# Designing a minibinder against a Nudix hydrolase domain

A proline, with its rigid ring, sits among acidic side chains and valines in a loop of our target, a Nudix hydrolase domain-containing protein. That loop is part of the site facing a 94-residue minibinder. Every structure and outcome here comes from computer prediction, with no laboratory measurement behind it.

The target sequence: MGYIMDLRKVVGSRPLLMVAANVILLDSENRLLLQLRTDNNCWALSGGSLEIDETLEEAAKREVYEETGLVVNELTLFHTFSGKEFYYEYPNGDQVYNVVSTYICRDYEGELNPDPVEVKDLRFFSLDELPSEISPPERPIIERFLKLYHTK

The starting binder: GYVDGIEVEVARREEDGKTKYKITKLDVDPYADYGELLKSIRKILKRVYRAAKEEEGKEPPKAEFNSLLKEALKRIPEEIKQKIKEGEVEPVNV

The predicted pose of the binder on its target:
């Protein structure tokens, strides 16, 4: 029984602060890796929830590997996102506020090997030609990155 | 199989020369954290995928597993609602 499962049984649907890490992964041509998610048919960053005894960097590397097959060598912290913009209510009424540490990765190894169940497609996009169907939780993250990338 | 908060069984069948997969059991702890249930269903389906790949010696049809995930995700809220309703069953005659 996992930590969050145990906690939820005590607190019910009350809001929980959930910590996650995701990764802006860029290839040598500054193209952004996005994954097309099976569940919502939206393009998203690689990432997921922090596990007990994990650093945020470890969680980011683990999730990238699990979802894309790529092995991350180095990460640079980009920004930590939080607040009401990262609120979500699940269909059963469970409430969460996500705290997301977003990393930039330019140093990785391996070949794309998409998760066979969760990921429909993996693709590197030019930053000037991102898909329109970006997953809503990732939009403010990607927008902030693009703003800094295109500044001057 | 079973992972924290959810039990899912998947059957493999041959239909018109094609291998098909269907969820034959979906049993959910209605008080489990919803986000964790979503992780559990993905974990179970990945285990089924790997088992199918090992048994057949080739990649199973990815589209079938995408459909299984979508079906499970659609059914989980219904199963939670049903389980809560059952737990609130009116008293039998006493």
């Amino acid at each position: 029984m996992g930590y969050i499962m145990d906690l939820r049984k005590v607190v019910g649907s009350r809001p929980l602060l959930m910590v996650a890490a995701n990764v802006i992964l860029l290839d040598s041509e500054n193209r952004l890796l996005l994954q097309l998610r099976t569940d919502n048919n939206c393009w998203a960053l690689s990432g997921g929830s922090l596990e007990i005894d994990e650093t945020l960097e470890e969680a980011a590397k683990r999730e990238v590997y699990e979802e894309t097959g790529l092995v991350v060598n180095e990460l640079t912290l980009f920004h930590t996102f939080s607040g009401k913009e990262f609120y979500y209510e699940y269909p059963n009424g469970d409430q969460v506020y996500n705290v997301v540490s977003t990393y930039i990765c330019r140093d990785y190894e391996g070949e794309l090997n998409p998760d066979p169940v969760e990921v429909k497609d993996l693709r590197f996009f030019s930053l000037d030609e991102l898909p329109s169907e970006i997953s809503p939780p990732e939009r403010p993250i990607i927008e902030r990155f693009l703003k800094l990338y295109h500044t001057k | 199989g079973y992972v924290d908060g959810i039990e899912v069984e998947v059957a493999r069948r041959e239909e018109d020369g094609k291998t098909k997969y269907k969820i034959t059991k979906l049993d959910v702890d209605p008080y489990a954290d919803y986000g964790e249930l979503l992780k559990s269903i993905r974990k179970i389906l990945k285990r089924v995928y790997r088992a199918a790949k090992e048994e057949e010696g080739k990649e199973p049809p990815k589209a079938e597993f995408n459909s299984l995930l979508k079906e499970a995700l659609k059914r989980i809220p219904e199963e939670i609602k049903q389980k809560i309703k059952e737990g609130e069953v009116e008293p039998v005659n006493v």

Each step mutates the best design so far and is compared with it. Mutated residues always belong to the binder, and the partners they touch belong to the target.

1. In a binder loop, Asp29 forms a salt bridge with the target's Lys9, while Tyr31 grazes Arg8 and Lys9. What would you expect from changing aspartate 29 to isoleucine and tyrosine 31 to isoleucine? Expect much weaker predicted binding. No reliable pose emerges. Isoleucine offers nothing to those positive charges, a plausible cause, though we cannot divide the blame between the mutations.

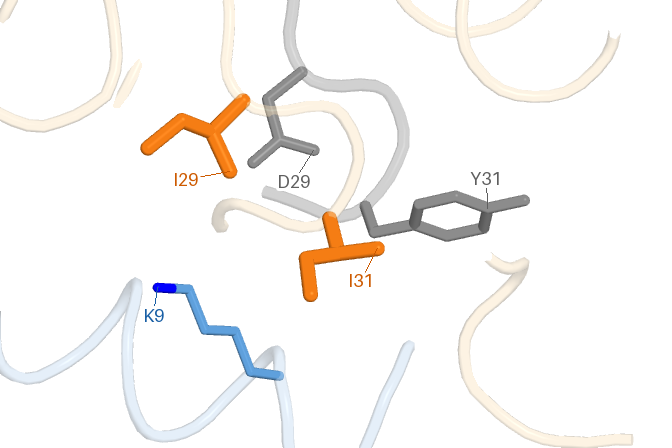
Aspartate 29 and tyrosine 31 to isoleucine near Lys9, with old side chains gray, new ones orange and target residues blue. These views use one predicted model apiece and draw its polar contacts as dashes; the description keeps to bonds found in a majority of the models.

2. Lys39, in the binder's first helix, hydrogen bonds to the target's Ser49. How would you characterise the impact of lysine 39 to threonine? The modelled bound state is destabilised, and the binder's placement becomes uncertain. Threonine can hydrogen bond too, but is probably too short to reach this partner.

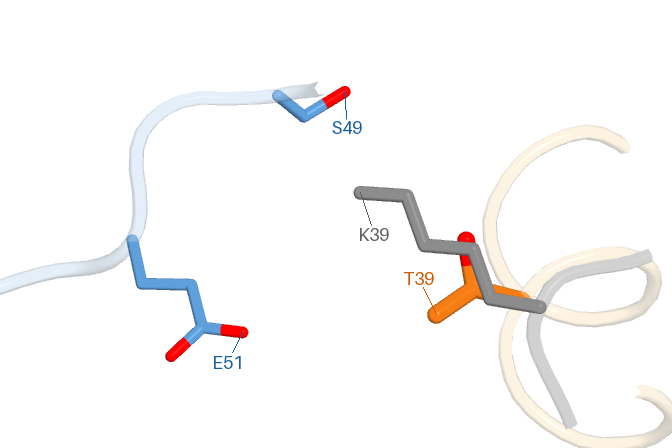
Lysine 39 to threonine, with the target's Ser49 and Glu51.

3. Further along that helix, Tyr49 rests against the target's Pro116. What is your verdict on tyrosine 49 to leucine? Strongly detrimental, by prediction, leaving no trustworthy pose. Aromatic rings stack well against proline, and leucine's branched side chain may be a poor substitute for that flat face.

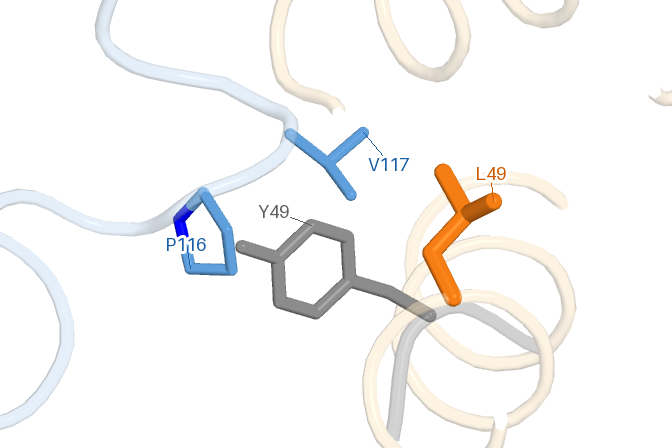
Tyrosine 49 to leucine, overlaid on the earlier pose, with the target's Pro116 and Val117.

4. From the second helix, Lys62 touches Pro116 and hydrogen bonds to the backbone of Val119. Is predicted binding lower or higher after lysine 62 to arginine? Higher, and we carry this mutation forward. Arg62 bonds to the backbone of Pro114, Asp115 and Val119 and lies against both prolines. Nearby, the binder's Phe65 meets Val117, and its Asn66 gains backbone bonds to Pro116 and Val117. Arginine's broad tip can serve several carbonyls at once, which likely helps seat this loop.

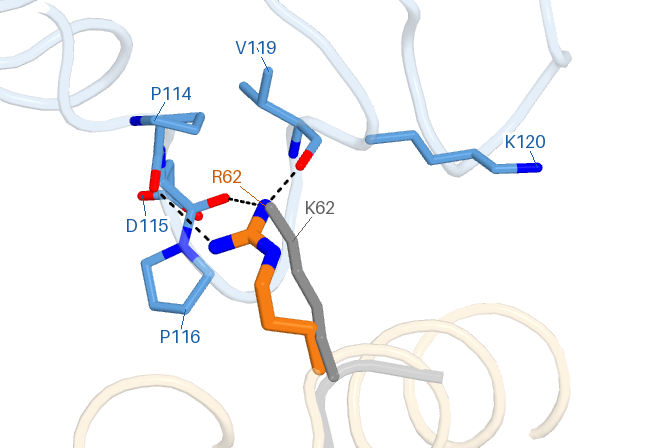
Lysine 62 to arginine, with the target's Pro114, Asp115, Pro116, Val119 and Lys120.

5. Arg42, in the first helix, makes salt bridges with the target's Asp39 and Glu118, despite the like charge of Arg37 nearby. Does arginine 42 to isoleucine weaken or strengthen the grip? It greatly weakens the predicted grip, and no dependable pose is found. The likely reason is that two acids lose their positive partner.

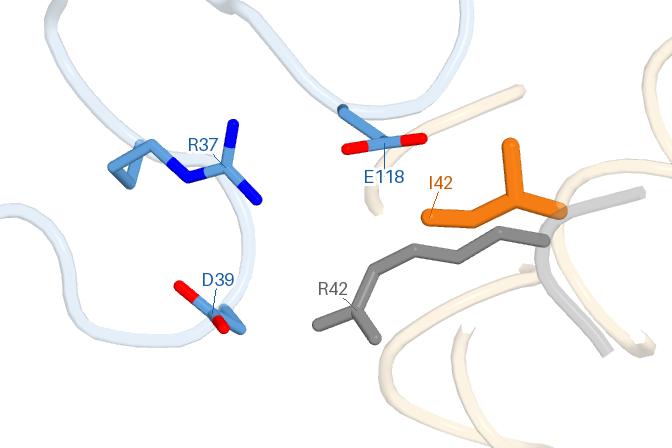
Arginine 42 to isoleucine, overlaid on the earlier pose, with the target's Arg37, Asp39 and Glu118.

6. Arg42 still bridges those acids, while Lys70, in the second helix, leans on Thr38 close to the target's positive Lys120. What would you expect from arginine 42 to lysine together with lysine 70 to valine? Expect stronger binding, the prediction says, and both mutations stay. Lys42 preserves both salt bridges and remains near Arg37. Val70 only brushes Thr38 and has no charge to repel Lys120. That relief could explain the gain, but neither mutation is tested alone.

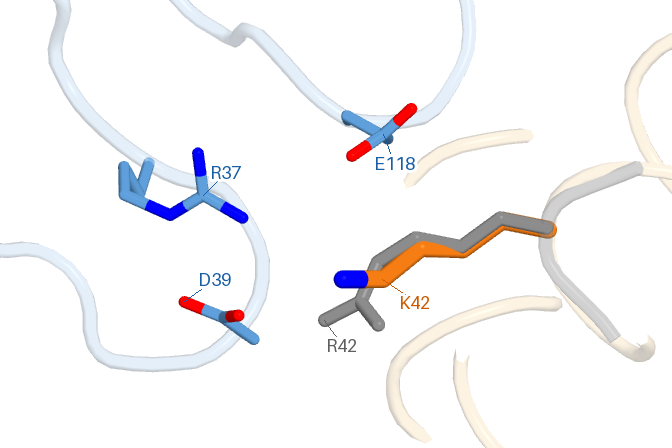
Arginine 42 to lysine, with the target's Arg37, Asp39 and Glu118.

7. Leu37, early in the first helix, makes only light contact with the target's Met5. How does leucine 37 to glutamate affect the bound state? It is severely destabilised in the model, with no credible pose. So light a contact hardly explains this. Perhaps a charge is unwelcome beside methionine, or the leucine supports the binder's own fold.

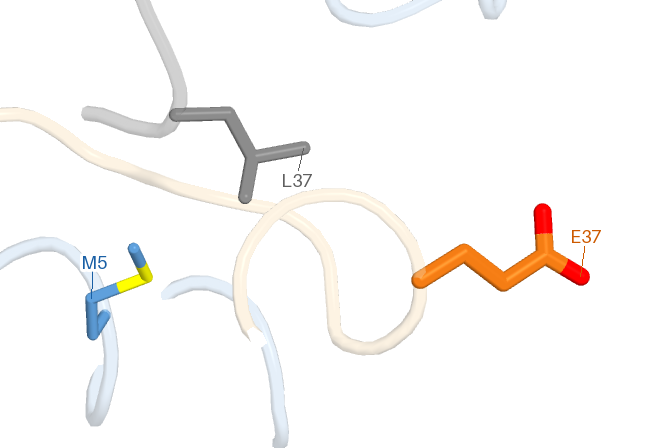
Leucine 37 to glutamate, overlaid on the earlier pose, with the target's Met5.

8. In the second helix, Phe65 skims Pro116 and Val117, while Asn66 hydrogen bonds to Thr38 and to the backbone of Pro116 and Val117. Your verdict on phenylalanine 65 to lysine with asparagine 66 to glutamine? Very detrimental to predicted binding. Lys65 just grazes Pro116, and Gln66 bonds to the backbone of Pro116 and Val119. The binder's Tyr49 gains contact with Val117, but its Lys42 loses the Glu118 bridge, Leu45 leaves Val117, and Lys46 stops packing against Asp115. The first helix seems to shift, and this step alone cannot say which mutation is responsible.

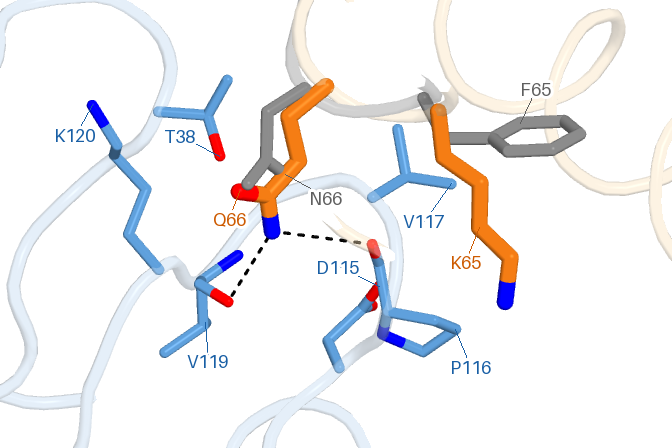
Phenylalanine 65 to lysine and asparagine 66 to glutamine, with the target's Thr38, Pro116, Val117 and Val119.

9. Val70 lies just within reach of the target's Thr38. Is predicted binding lower or higher after valine 70 to isoleucine? Neither; it is essentially the same, so valine stays. Ile70 fits more closely against Thr38, but extra contact here apparently adds little.

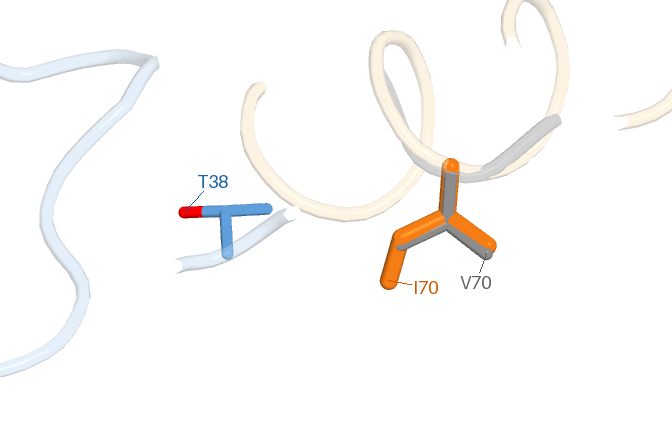
Valine 70 to isoleucine, with the target's Thr38.

10. We return to Tyr49 and its contact with the target's Pro116. Would tyrosine 49 to methionine loosen or tighten the hold? It loosens the predicted hold sharply, and the model cannot place the binder with confidence. Flexible methionine fares as leucine does, suggesting that hydrophobicity is insufficient and tyrosine's ring matters.

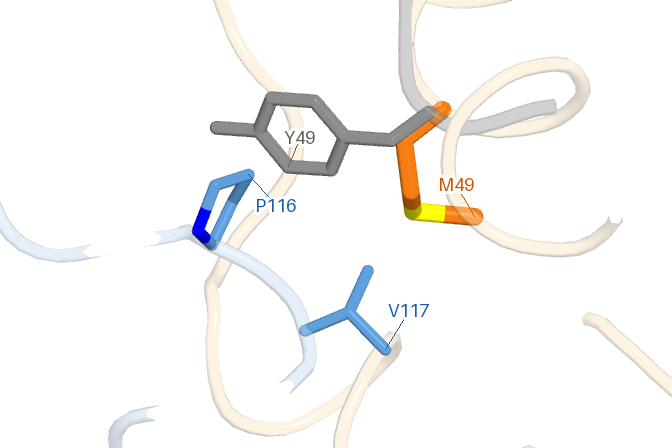
Tyrosine 49 to methionine, overlaid on the earlier pose, with the target's Pro116 and Val117.

11. Leu69, in the second helix, nestles against the target's Thr38 and Val117. What do you expect of leucine 69 to alanine? Expect weaker binding in the prediction. Ala69 scarcely reaches either partner. The binder's Asn66 picks up Lys120 but loses its Thr38 hydrogen bond, while Arg62 no longer packs against Pro116, nor Tyr34 against Asp94. A lone methyl group probably leaves this space underfilled.

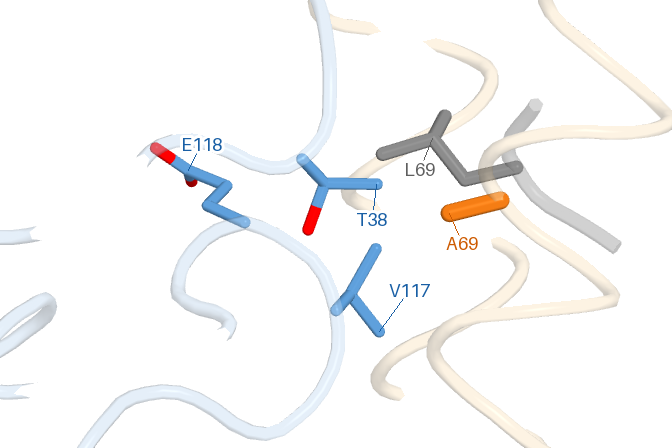
Leucine 69 to alanine, with the target's Thr38, Val117 and Glu118.

12. Arg62 bonds to the backbone of Pro114, Asp115 and Val119, and Asn66 to Thr38 and the backbone of Pro116 and Val117. How would you describe the effect of arginine 62 to lysine with asparagine 66 to lysine? The computed bound state is about as stable as before, and neither mutation is kept. Lys62 retains only its Pro116 contact. Lys66 lies along Thr38, Val117 and Lys120 and bonds to the Pro116 backbone. Its wider packing may offset the lost hydrogen bonds, though the two effects cannot be separated.

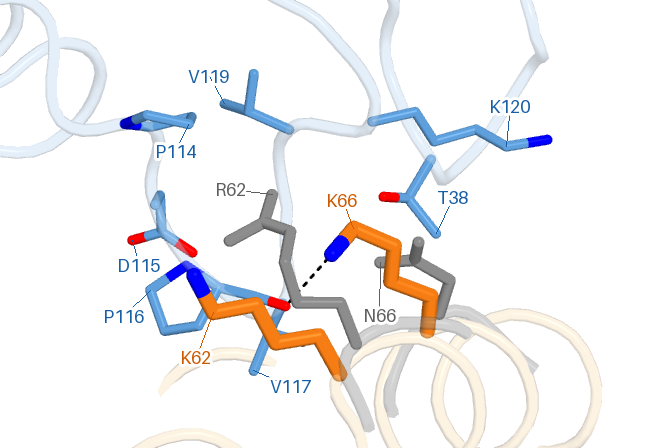
Arginine 62 and asparagine 66 to lysine, with the target's Thr38, Pro114, Pro116, Val117 and Val119.

13. Ala32, in the loop before the first helix, touches the target's Met5. What is the verdict on alanine 32 to serine? Neutral, as predicted, so alanine remains. Ser32 keeps that contact, although the binder's Tyr34 stops packing against Asp94. Either small side chain seems to fit.

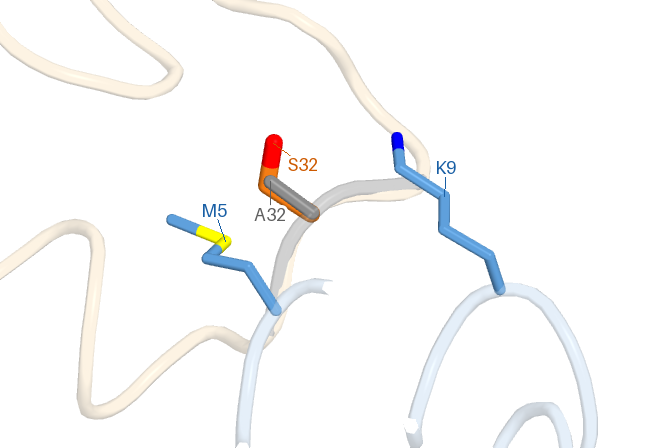
Alanine 32 to serine, with the target's Met5 and Lys9.

14. Consider Leu69 again, lying against Thr38 and Val117. Does predicted binding fall or rise after leucine 69 to glutamate? It falls steeply. Glu69 still reaches both partners, but brings a negative charge close to the target's Asp39. Repulsion and the cost of burying a carboxylate are likely causes. Taken with the alanine result, this suggests a need for uncharged bulk.

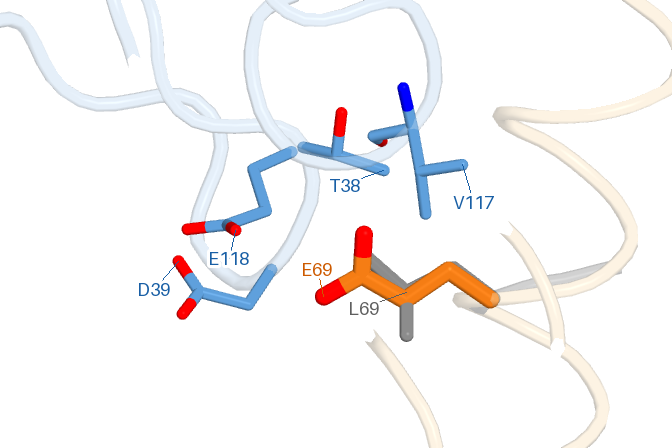
Leucine 69 to glutamate, with the target's Thr38, Asp39, Val117 and Glu118.

15. Asn66 still hydrogen bonds to Thr38 and the backbone of Pro116 and Val117. Does asparagine 66 to glutamine, by itself, weaken or strengthen the grip? It strengthens the predicted grip and joins the best design so far. Gln66 gives up the bonds to Thr38 and Val117, but packs along Thr38, Val117 and Lys120 and bonds to the backbone of Pro116 and Val119. The extra methylene probably lets its amide span the loop better. The loss in step 8 therefore points to phenylalanine 65 to lysine, at least alongside Gln66.

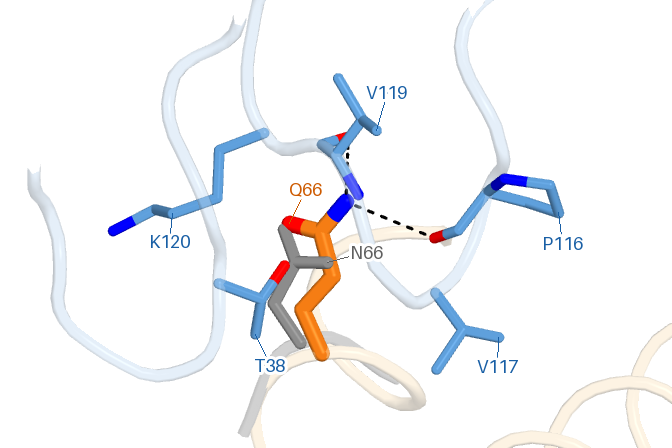
Asparagine 66 to glutamine, with the target's Thr38, Pro116, Val117, Val119 and Lys120.

16. Gln66 now holds the backbone of both Pro116 and Val119. What would you expect from glutamine 66 to lysine? Expect weaker modelled binding, so glutamine stays. Lys66 keeps the same packing partners and the Pro116 bond, but loses the Val119 bond. An amide can both donate and accept hydrogen bonds, whereas lysine only donates, which may explain the difference.

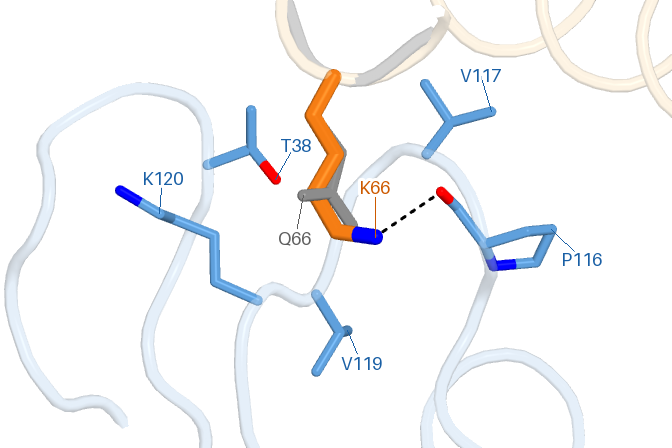
Glutamine 66 to lysine, with the target's Thr38, Pro116, Val117, Val119 and Lys120.

17. Asp33, just before the first helix, touches the target's Ile4 and forms a salt bridge with Arg8, near the like charge of Asp94. What does aspartate 33 to glutamate do to the bound state? It is predicted to be destabilised. Glu33 keeps those interactions and adds Met5, while the binder's Asp4 moves its backbone hydrogen bond from Gly2 to Met1. These contacts do not explain the loss.

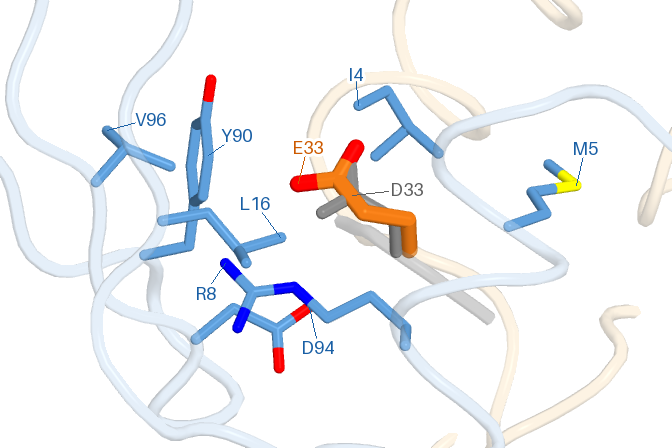
Aspartate 33 to glutamate, with the target's Ile4, Met5, Arg8 and Asp94.

The best design overall comes from step 15 and carries arginine 42 to lysine, lysine 62 to arginine, asparagine 66 to glutamine and lysine 70 to valine. Its interface is modelled confidently, and its predicted binding is far stronger than the starting binder's.

The final sequence: GYVDGIEVEVARREEDGKTKYKITKLDVDPYADYGELLKSIKKILKRVYRAAKEEEGKEPPRAEFQSLLVEALKRIPEEIKQKIKEGEVEPVNV

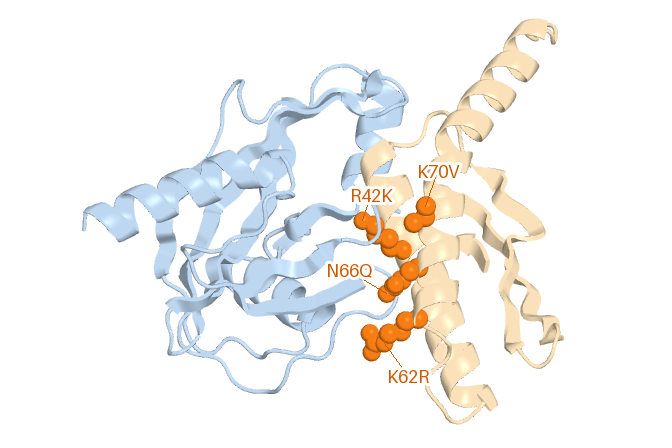
The final complex, with the target pale blue, the binder pale orange and side chains that differ from the start as orange spheres.

So what does this target want? Around its loop from Pro114 to Lys120, the predictions favor tyrosine at binder position 49 against Pro116, arginine at 62 and glutamine at 66 for backbone hydrogen bonds, and leucine at 69 against Thr38 and Val117. They favor a positive charge at 42 between the target's Asp39 and Glu118, and accept valine or isoleucine at 70.

Elsewhere, they favor keeping the binder's Lys39 for Ser49, Leu37 and a small residue at 32 beside Met5, and Asp33 for Arg8, along with Phe65 and the pair Asp29 and Tyr31. The binder's Tyr34 and Lys46 also make extensive contacts, but are never varied. The predictions argue against glutamate at 33, 37 or 69, alanine at 69, threonine at 39, an uncharged isoleucine at 42, and trading the ring at 49 for leucine or methionine.